The target was a bacterial DUF1287 domain-containing protein: MCGTASLTRQLQAQPILNMQPGDVLIRGGFPGHAVIVMDMAENAAGEKIYLLAQSYMPAQDIHILNNPNNKTMSPWYVLNNQDDIQTPEYFFTKEQLKTW

The starting binder was a nanobody of 122 residues: QVQLQESGGGLVQAGGSLRLSCAASGTISRIDWMGWYRQAPGKEREFVATINRLGFIAYADSVKGRFTISRDNAKNTVYLQMNSLKPEDTAVYYCAVRLRYGLRGVSTYDYWGQGTQVTVSS

The two are predicted to dock like this:
């Protein structure tokens, strides 16, 4: 397992509305945790949804994370800049999105 | 169980257009995502486009702006309008569906069609 503190120093801040597949949500500390944006989709109105997976190195144990706050859309998350992101085990703030 | 039938493939010159259709039948009430993958000879199957029951769409970068996916929920049919076709679009095109609350991650589909050949001549 790669430590999230080390990954945080290698990544760049990513505004939440610029999210793209491959971006990560990272909270540091020991044990730190990271989730990856696995996929995104968009409707005709320009609304975006995304999937999160547990980022585990090496990526042999990947689990798609249910969205506990939106049963209708689970496992998809609705992209917005108003809400923090609640996953089944961890809470992430919108400032915790990073890109490579 | 879900059965998928693709149609609309064929031979077309570069720059031409084709429209693929995929009709779903059987136990269709749980279908969430309907989409298209393609496989060229000697290559791995690759994602093309997908659309869910709520109208959310994703495209592969290689087809954005040229291909348009749409869906008729009343007919349980997904369409792929392919414009500005290039020889590299030559492949067998597979329809795929994912059920709501499917068994595996989002990159896996629960049912697949038998495929329809698209050949783009230069």
């Amino acid at each position: 397992m790669c430590g999230t503190a080390s990954l945080t120093r290698q990544l760049q801040a990513q505004p939440i509305l610029n999210m793209q597949p491959g971006d990560v949500l990272i909270r540091g500390g020991f044990p730190g945790h990271a989730v990856i944006v696995m996929d995104m989709a968009e409707n005709a109105a320009g609304e975006k949804i995304y999937l999160l997976a547990q980022s585990y190195m090496p990526a042999q144990d990947i689990h798609i994370l249910n969205n506990p706050n939106n049963k209708t859309m689970s496992p998809w998350y609705v992209l917005n800049n108003q809400d923090d992101i609640q996953t089944p085990e961890y809470f992430f703030t919108k400032e915790q999105l990073k890109t490579w | 169980q879900v059965q998928l039938q693709e149609s609309g493939g064929g031979l077309v010159q570069a720059g031409g257009s084709l429209r693929l259709s995929c009709a779903a039948s059987g136990t269709i009430s749980r279908i969430d995502w309907m989409g298209w993958y393609r496989q060229a000879p000697g290559k791995e199957r690759e994602f093309v486009a997908t659309i869910n029951r709520l109208g959310f769409i994703a495209y592969a970068d290689s087809v954005k702006g040229r291909f348009t996916i749409s869906r008729d929920n009343a007919k349980n049919t997904v369409y792929l309008q392919m414009n500005s076709l290039k020889p590299e679009d030559t492949a067998v095109y597979y329809c795929a569906v994912r059920l709501r609350y499917g068994l595996r991650g989002v990159s896996t589909y629960d049912y697949w069609g038998q495929g329809t050949q698209v050949t783009v001549s230069s």

The site lay along the target's strands around A41 and I49, beside a loop carrying M73 and W76. The nanobody met it mainly through CDR2, with W33 joining from CDR1. Residues are numbered sequentially along each chain, without an antibody scheme. Every structure and every effect on binding came from a computer model's assessment of the interface, and none was measured. Each design was made from, and compared with, the best so far: the incumbent.

The first design changed W to L at position 33 of the binder, where tryptophan rested against the target's A41, I49 and W76. The predicted effect was negative. The binder could no longer be placed with confidence, perhaps because leucine was too small to cover that hydrophobic patch.

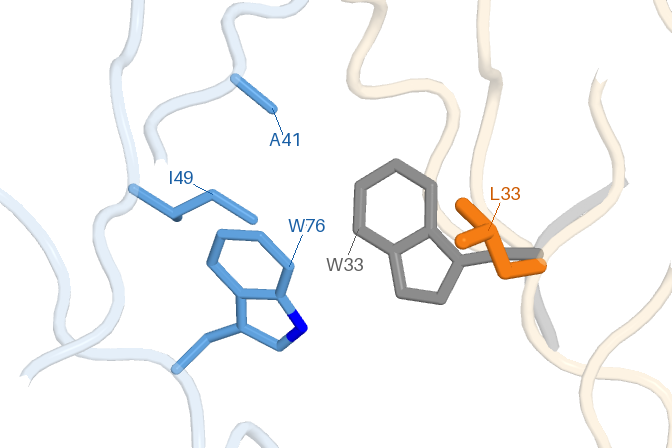
W to L at position 33, laid onto the incumbent's pose, with the old side chain gray, the new one orange, and target A41, I49 and W76 blue. Throughout, dashed lines are the polar contacts of just the one model drawn; the discussion ignores those that don't recur across predictions.

Next came I to M at position 57, in CDR2, whose backbone formed a hydrogen bond with the backbone of target E42. The predicted effect was strongly positive, and this design became the incumbent. Methionine kept that bond and added packing against target N43. Its flexible, unbranched chain probably lay along the strand more easily than isoleucine could.

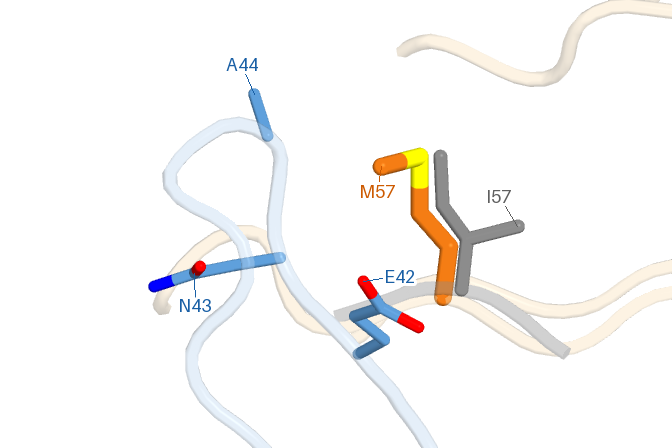
I to M at position 57, with target E42, N43 and A44.

A to K at position 58 was then paired with R to K at position 104. In the incumbent, A58 only grazed target M40 and A41, while R104, in CDR3, had no lasting contact. The pair had a positive predicted effect, and both edits were carried forward. K58 lay against target D39 and formed a salt bridge with it, whereas K104 found no partner. The charge pairing was the likelier cause, though neither edit was tried alone.

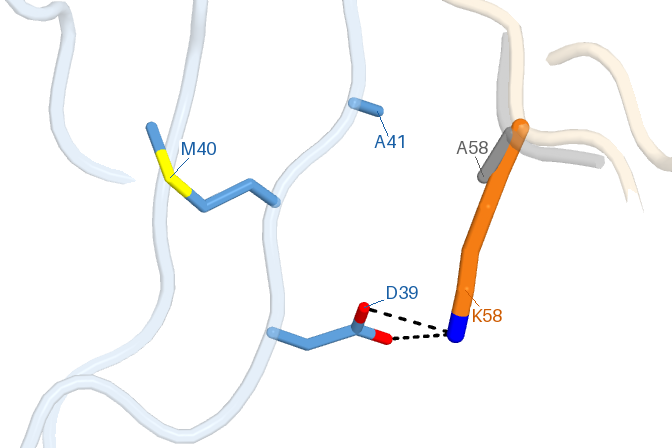
A to K at position 58, with target D39, M40 and A41.

The following design changed N to P at position 52, which brushed target I49, and G to T at position 105, which had no stable contact. Its predicted effect was strongly negative, and no reliable binding arrangement emerged. Proline may have distorted CDR2, or CDR3 may have needed glycine's flexibility.

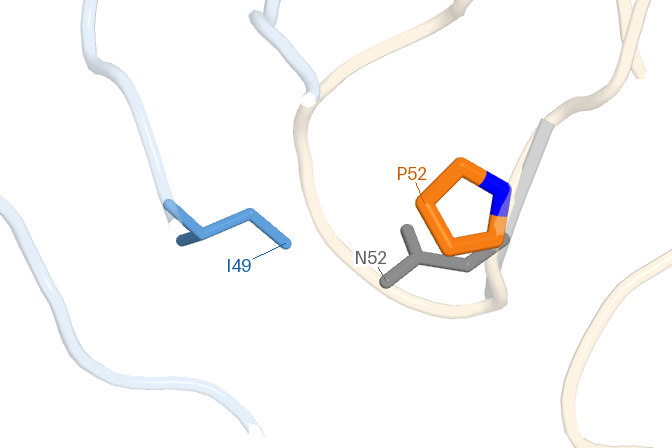
N to P at position 52, laid onto the incumbent's pose, with target I49.

G to Q at position 55 came with G to K at position 105. The first glycine skimmed target E42, N43 and A44, and the second held nothing steadily. The predicted effect was neutral, so the incumbent stayed. Neither new side chain gained a contact, and glycine did not appear essential at either position.

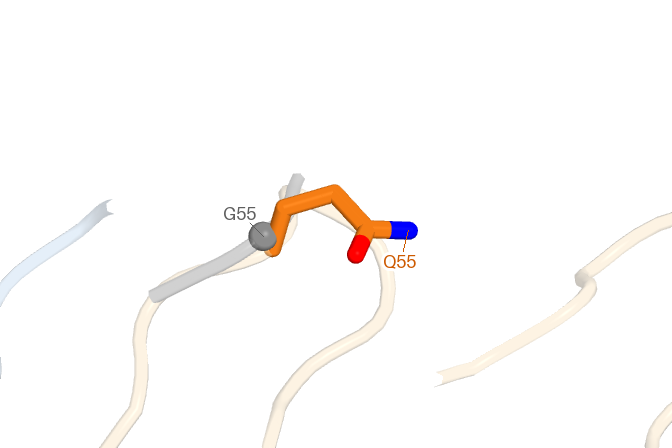
G to Q at position 55, with no target residue near enough to draw.

Another design took G to R at position 55, beside those same three target residues, and L to I at position 103, a CDR3 residue without a regular partner. Predicted binding was essentially unchanged. Arginine only brushed E42 and N43, forming no salt bridge despite the nearby glutamate, and I103 remained unengaged.

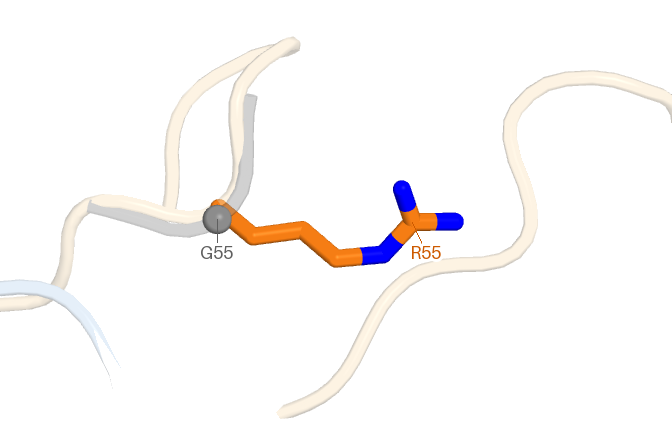
G to R at position 55, with no target residue near enough to draw.

W to F at position 33 was combined with L to V at position 103. The tryptophan covered target A41, I49 and W76, while the leucine had no steady contact. Here the predicted effect was negative. Phenylalanine held A41 and W76 but lost I49, and V103 just reached target I64. Together with the earlier leucine at 33, this suggested that the patch needed tryptophan's broad double ring, although the valine might have contributed.

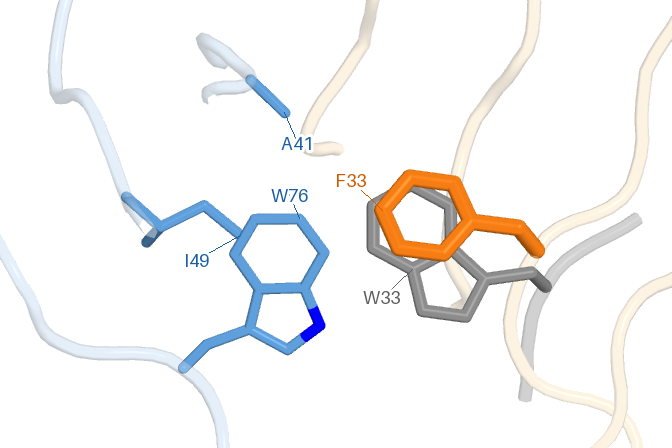
W to F at position 33, with target A41, I49 and W76.

Then came F to L at position 56 and V to Q at position 106. F56 nestled among target A41, E42, N43, E47, K48, I49 and M73, and V106, in CDR3, leaned on target L51 and I64. A large negative effect was predicted, with no dependable placement of the binder. Removing the ring, or putting a polar amide against two hydrophobic residues, could each have been responsible.

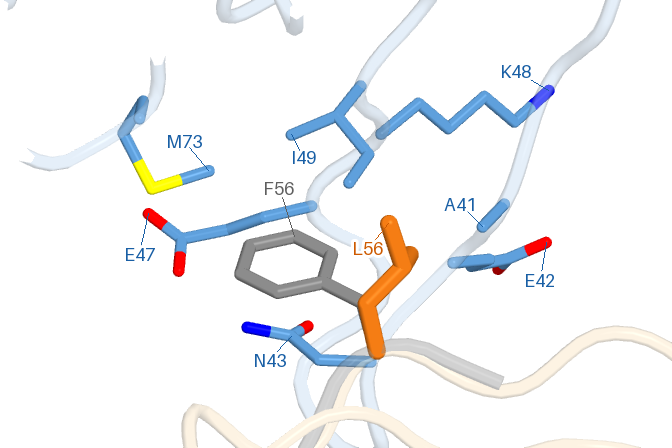
F to L at position 56, laid onto the incumbent's pose, with target residues including A41, I49 and M73.

F to L at position 56 was also tried with W to Q at position 33. Both original rings touched target A41 and I49, with F56 extending to M73 and W33 to W76. The predicted effect was strongly negative. The model settled on no convincing complex, plausibly because the shared hydrophobic surface had lost both aromatic partners.

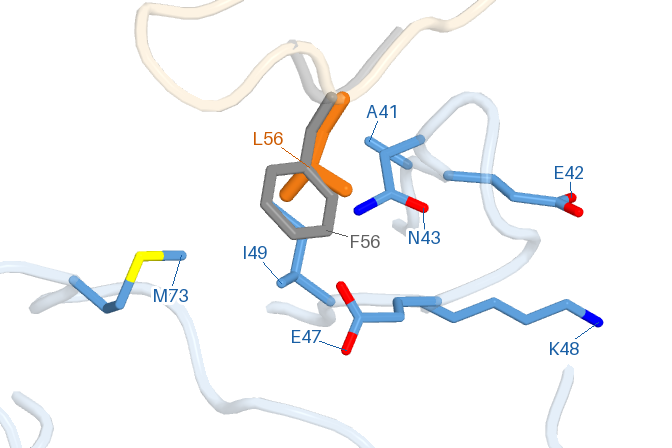
F to L at position 56, overlaid on the incumbent's pose, with target residues including A41, N43 and I49.

The next design made two edits, L to F at position 54 and S to Y at position 107. L54 rested on target M73, and S107 had no persistent contact. The predicted effect was positive, making this the new incumbent. F54 spanned target T72 and M73, while Y107 lay against target D39 and donated a hydrogen bond to it. The larger side chains seemed to extend the interface in two places, but their contributions could not be separated.

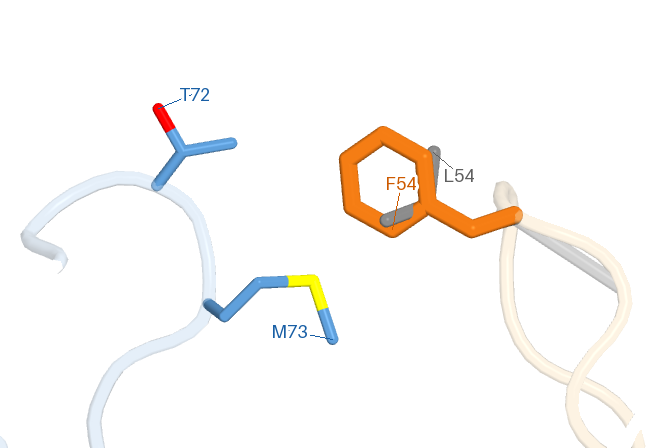
L to F at position 54, with target T72 and M73.

F to Y at position 56 followed, along with V to I at position 106. F56 occupied its niche between the target's strands and M73, and V106 now touched target P75 as well as L51 and I64. The predicted effect was about nil, and neither edit was kept. Tyrosine gained a hydrogen bond to target E47 but lost contact with K48, and isoleucine retained valine's partners. Both probably preserved the packing that mattered.

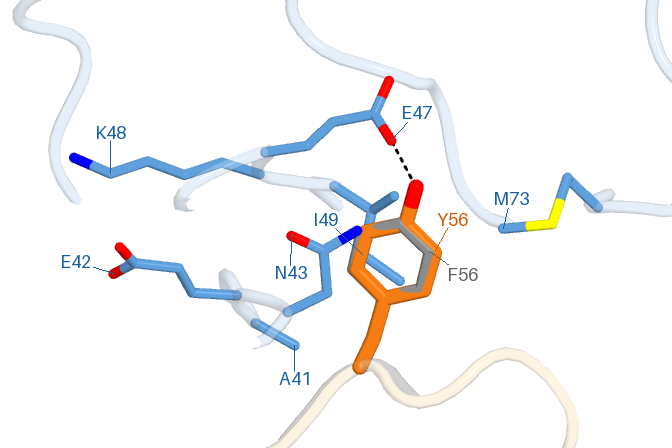
F to Y at position 56, with target residues including E47, K48 and I49.

In CDR1, a design changed S to D at position 29, where serine had no consistent contact with the target. This made no appreciable difference to predicted binding. Aspartate found no partner either, so its charge presumably lay too far away to matter.

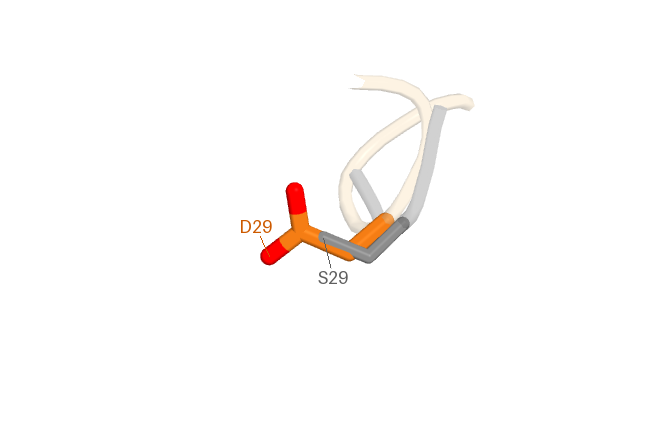
S to D at position 29, with no target residue near enough to draw.

F to I at position 56 was tried alone, replacing the ring that lay against target A41 to N43, E47 to I49, and M73. The predicted effect was sharply negative, and the binder's position became uncertain. Hydrophobicity alone was apparently insufficient, since a short, branched chain could not reproduce a flat ring's shape.

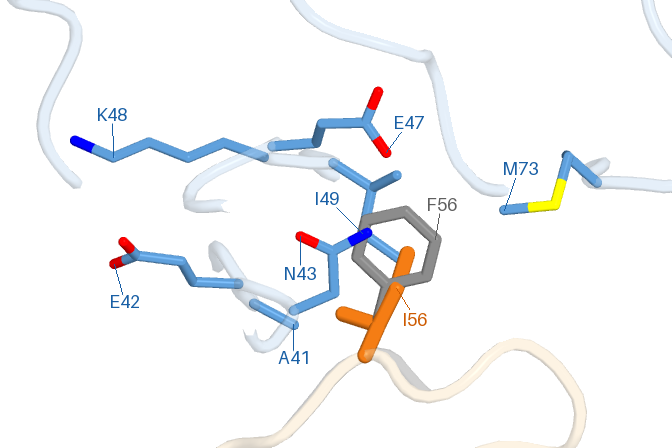
F to I at position 56, laid onto the incumbent's pose, with target residues including A41, I49 and M73.

F to H at position 56, in that same niche, was paired with M to K at position 57, where methionine touched target N43 and shared a backbone hydrogen bond with E42. Together they had a strongly negative predicted effect and yielded no trustworthy complex. Histidine's smaller, more polar ring may have fitted poorly, but the lysine could also have been at fault.

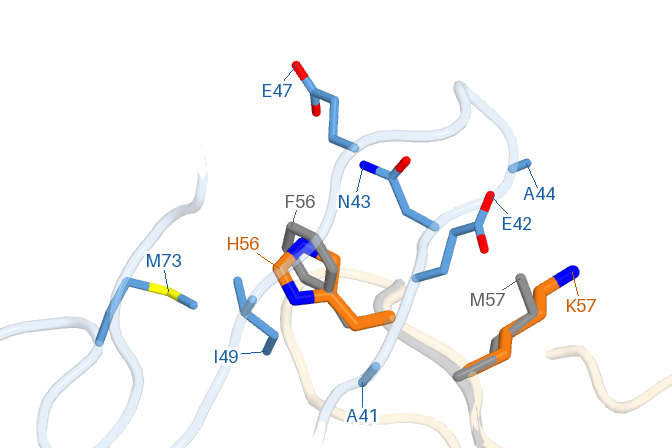
F to H at position 56 and M to K at position 57, laid onto the incumbent's pose, with target residues including E42, N43 and I49.

A single edit, F to M at position 56, replaced the ring linking the target's strands to M73. Its predicted effect was negative. Methionine kept target A41, E42, N43, K48 and I49 but lost E47 and M73, while the binder's M57 picked up target A44. A flexible chain seemed to fill the niche better than isoleucine had, yet less completely than phenylalanine.

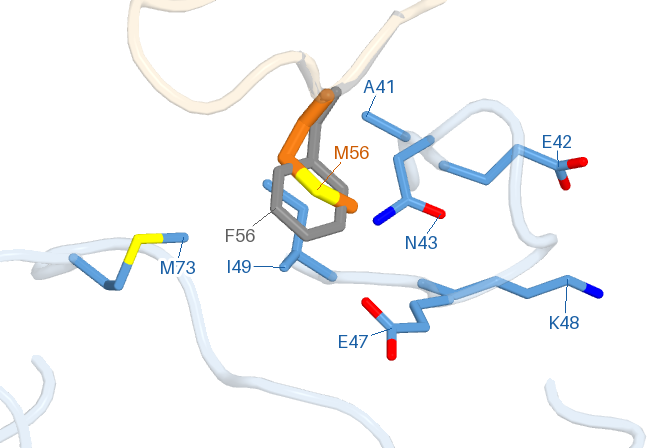
F to M at position 56, with target residues including E47, I49 and M73.

F to Y at position 56 then appeared with L to Q at position 103. The phenylalanine had its usual strand and loop neighbours, and the leucine had no steady partner. The predicted effect was neutral, leaving the incumbent in place. Tyrosine kept the packing except at target K48, this time without the hydrogen bond to E47, and Q103 stayed unengaged. The six-membered ring therefore looked more important than the hydroxyl.

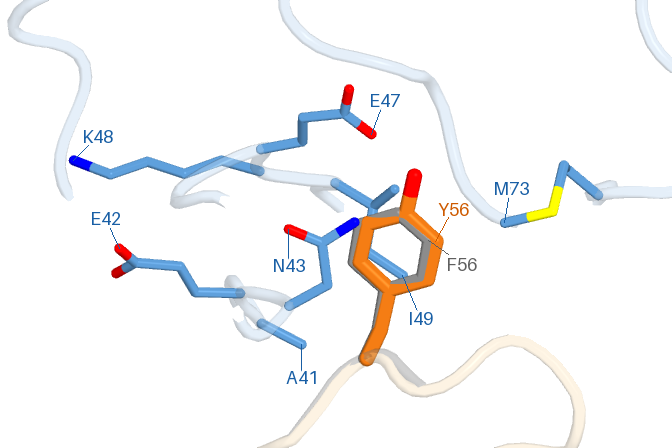
F to Y at position 56, with target residues including E47, K48 and M73.

F to I at position 56 was joined by L to A at position 103, replacing the ring beside target I49 and M73 and trimming a leucine with no lasting contact. The predicted effect was heavily negative, and the binder could not be reliably placed. Isoleucine had done this by itself, so it was probably sufficient explanation.

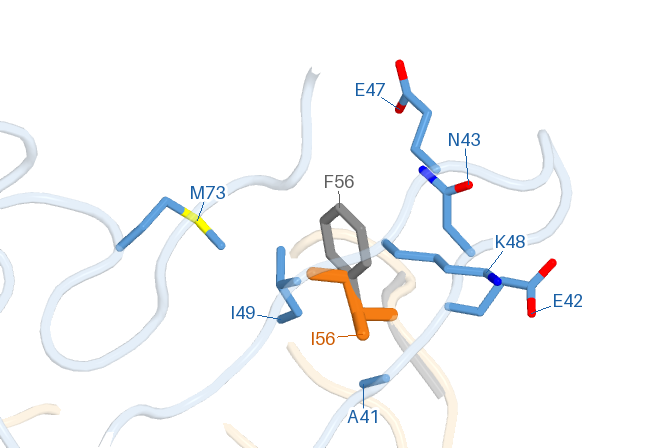
F to I at position 56, overlaid on the incumbent's pose, with target residues including N43, I49 and M73.

The best design overall carried I to M at position 57, A to K at position 58, R to K at position 104, L to F at position 54 and S to Y at position 107. Its predicted binding was far better than that of the starting nanobody, and its interface was modelled with confidence.

Its sequence was: QVQLQESGGGLVQAGGSLRLSCAASGTISRIDWMGWYRQAPGKEREFVATINRFGFMKYADSVKGRFTISRDNAKNTVYLQMNSLKPEDTAVYYCAVRLRYGLKGVYTYDYWGQGTQVTVSS

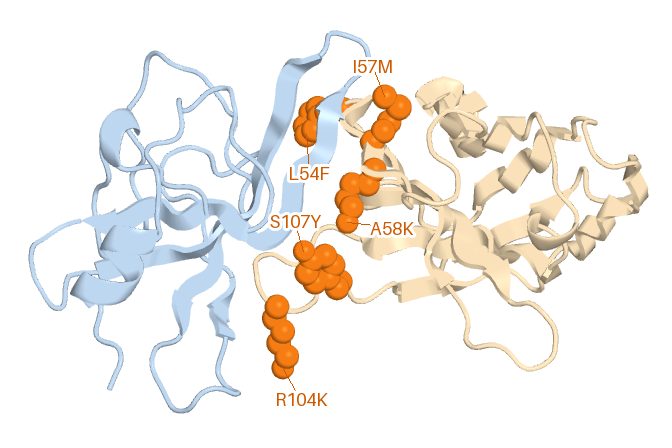
The whole final complex, with the target pale blue, the binder pale orange and the side chains that differ from the start as orange spheres.

For this target, the predictions favored an interface built around CDR2 and two aromatic anchors: tryptophan at binder position 33 against target I49 and W76, and phenylalanine or tyrosine at 56 between the strands and M73. Methionine at 57, lying on target N43 while its backbone paired with E42, gave the only gain traced to a single edit.

Around that core, they favored lysine at 58 and tyrosine at 107 to engage target D39, and phenylalanine at 54 over T72 and M73, though each arrived in a paired edit. Valine or isoleucine at 106 covered target L51, I64 and P75, and the binder's R53 formed a hydrogen bond to the backbone of T72. Edits at 29, 55, 103 and 105 brought no predicted benefit. The predictions argued against smaller residues at 33 and nonaromatic ones at 56. They also suggested caution with histidine at 56, proline at 52, lysine at 57, threonine at 105 and glutamine at 106, each seen only in a pair that fared badly.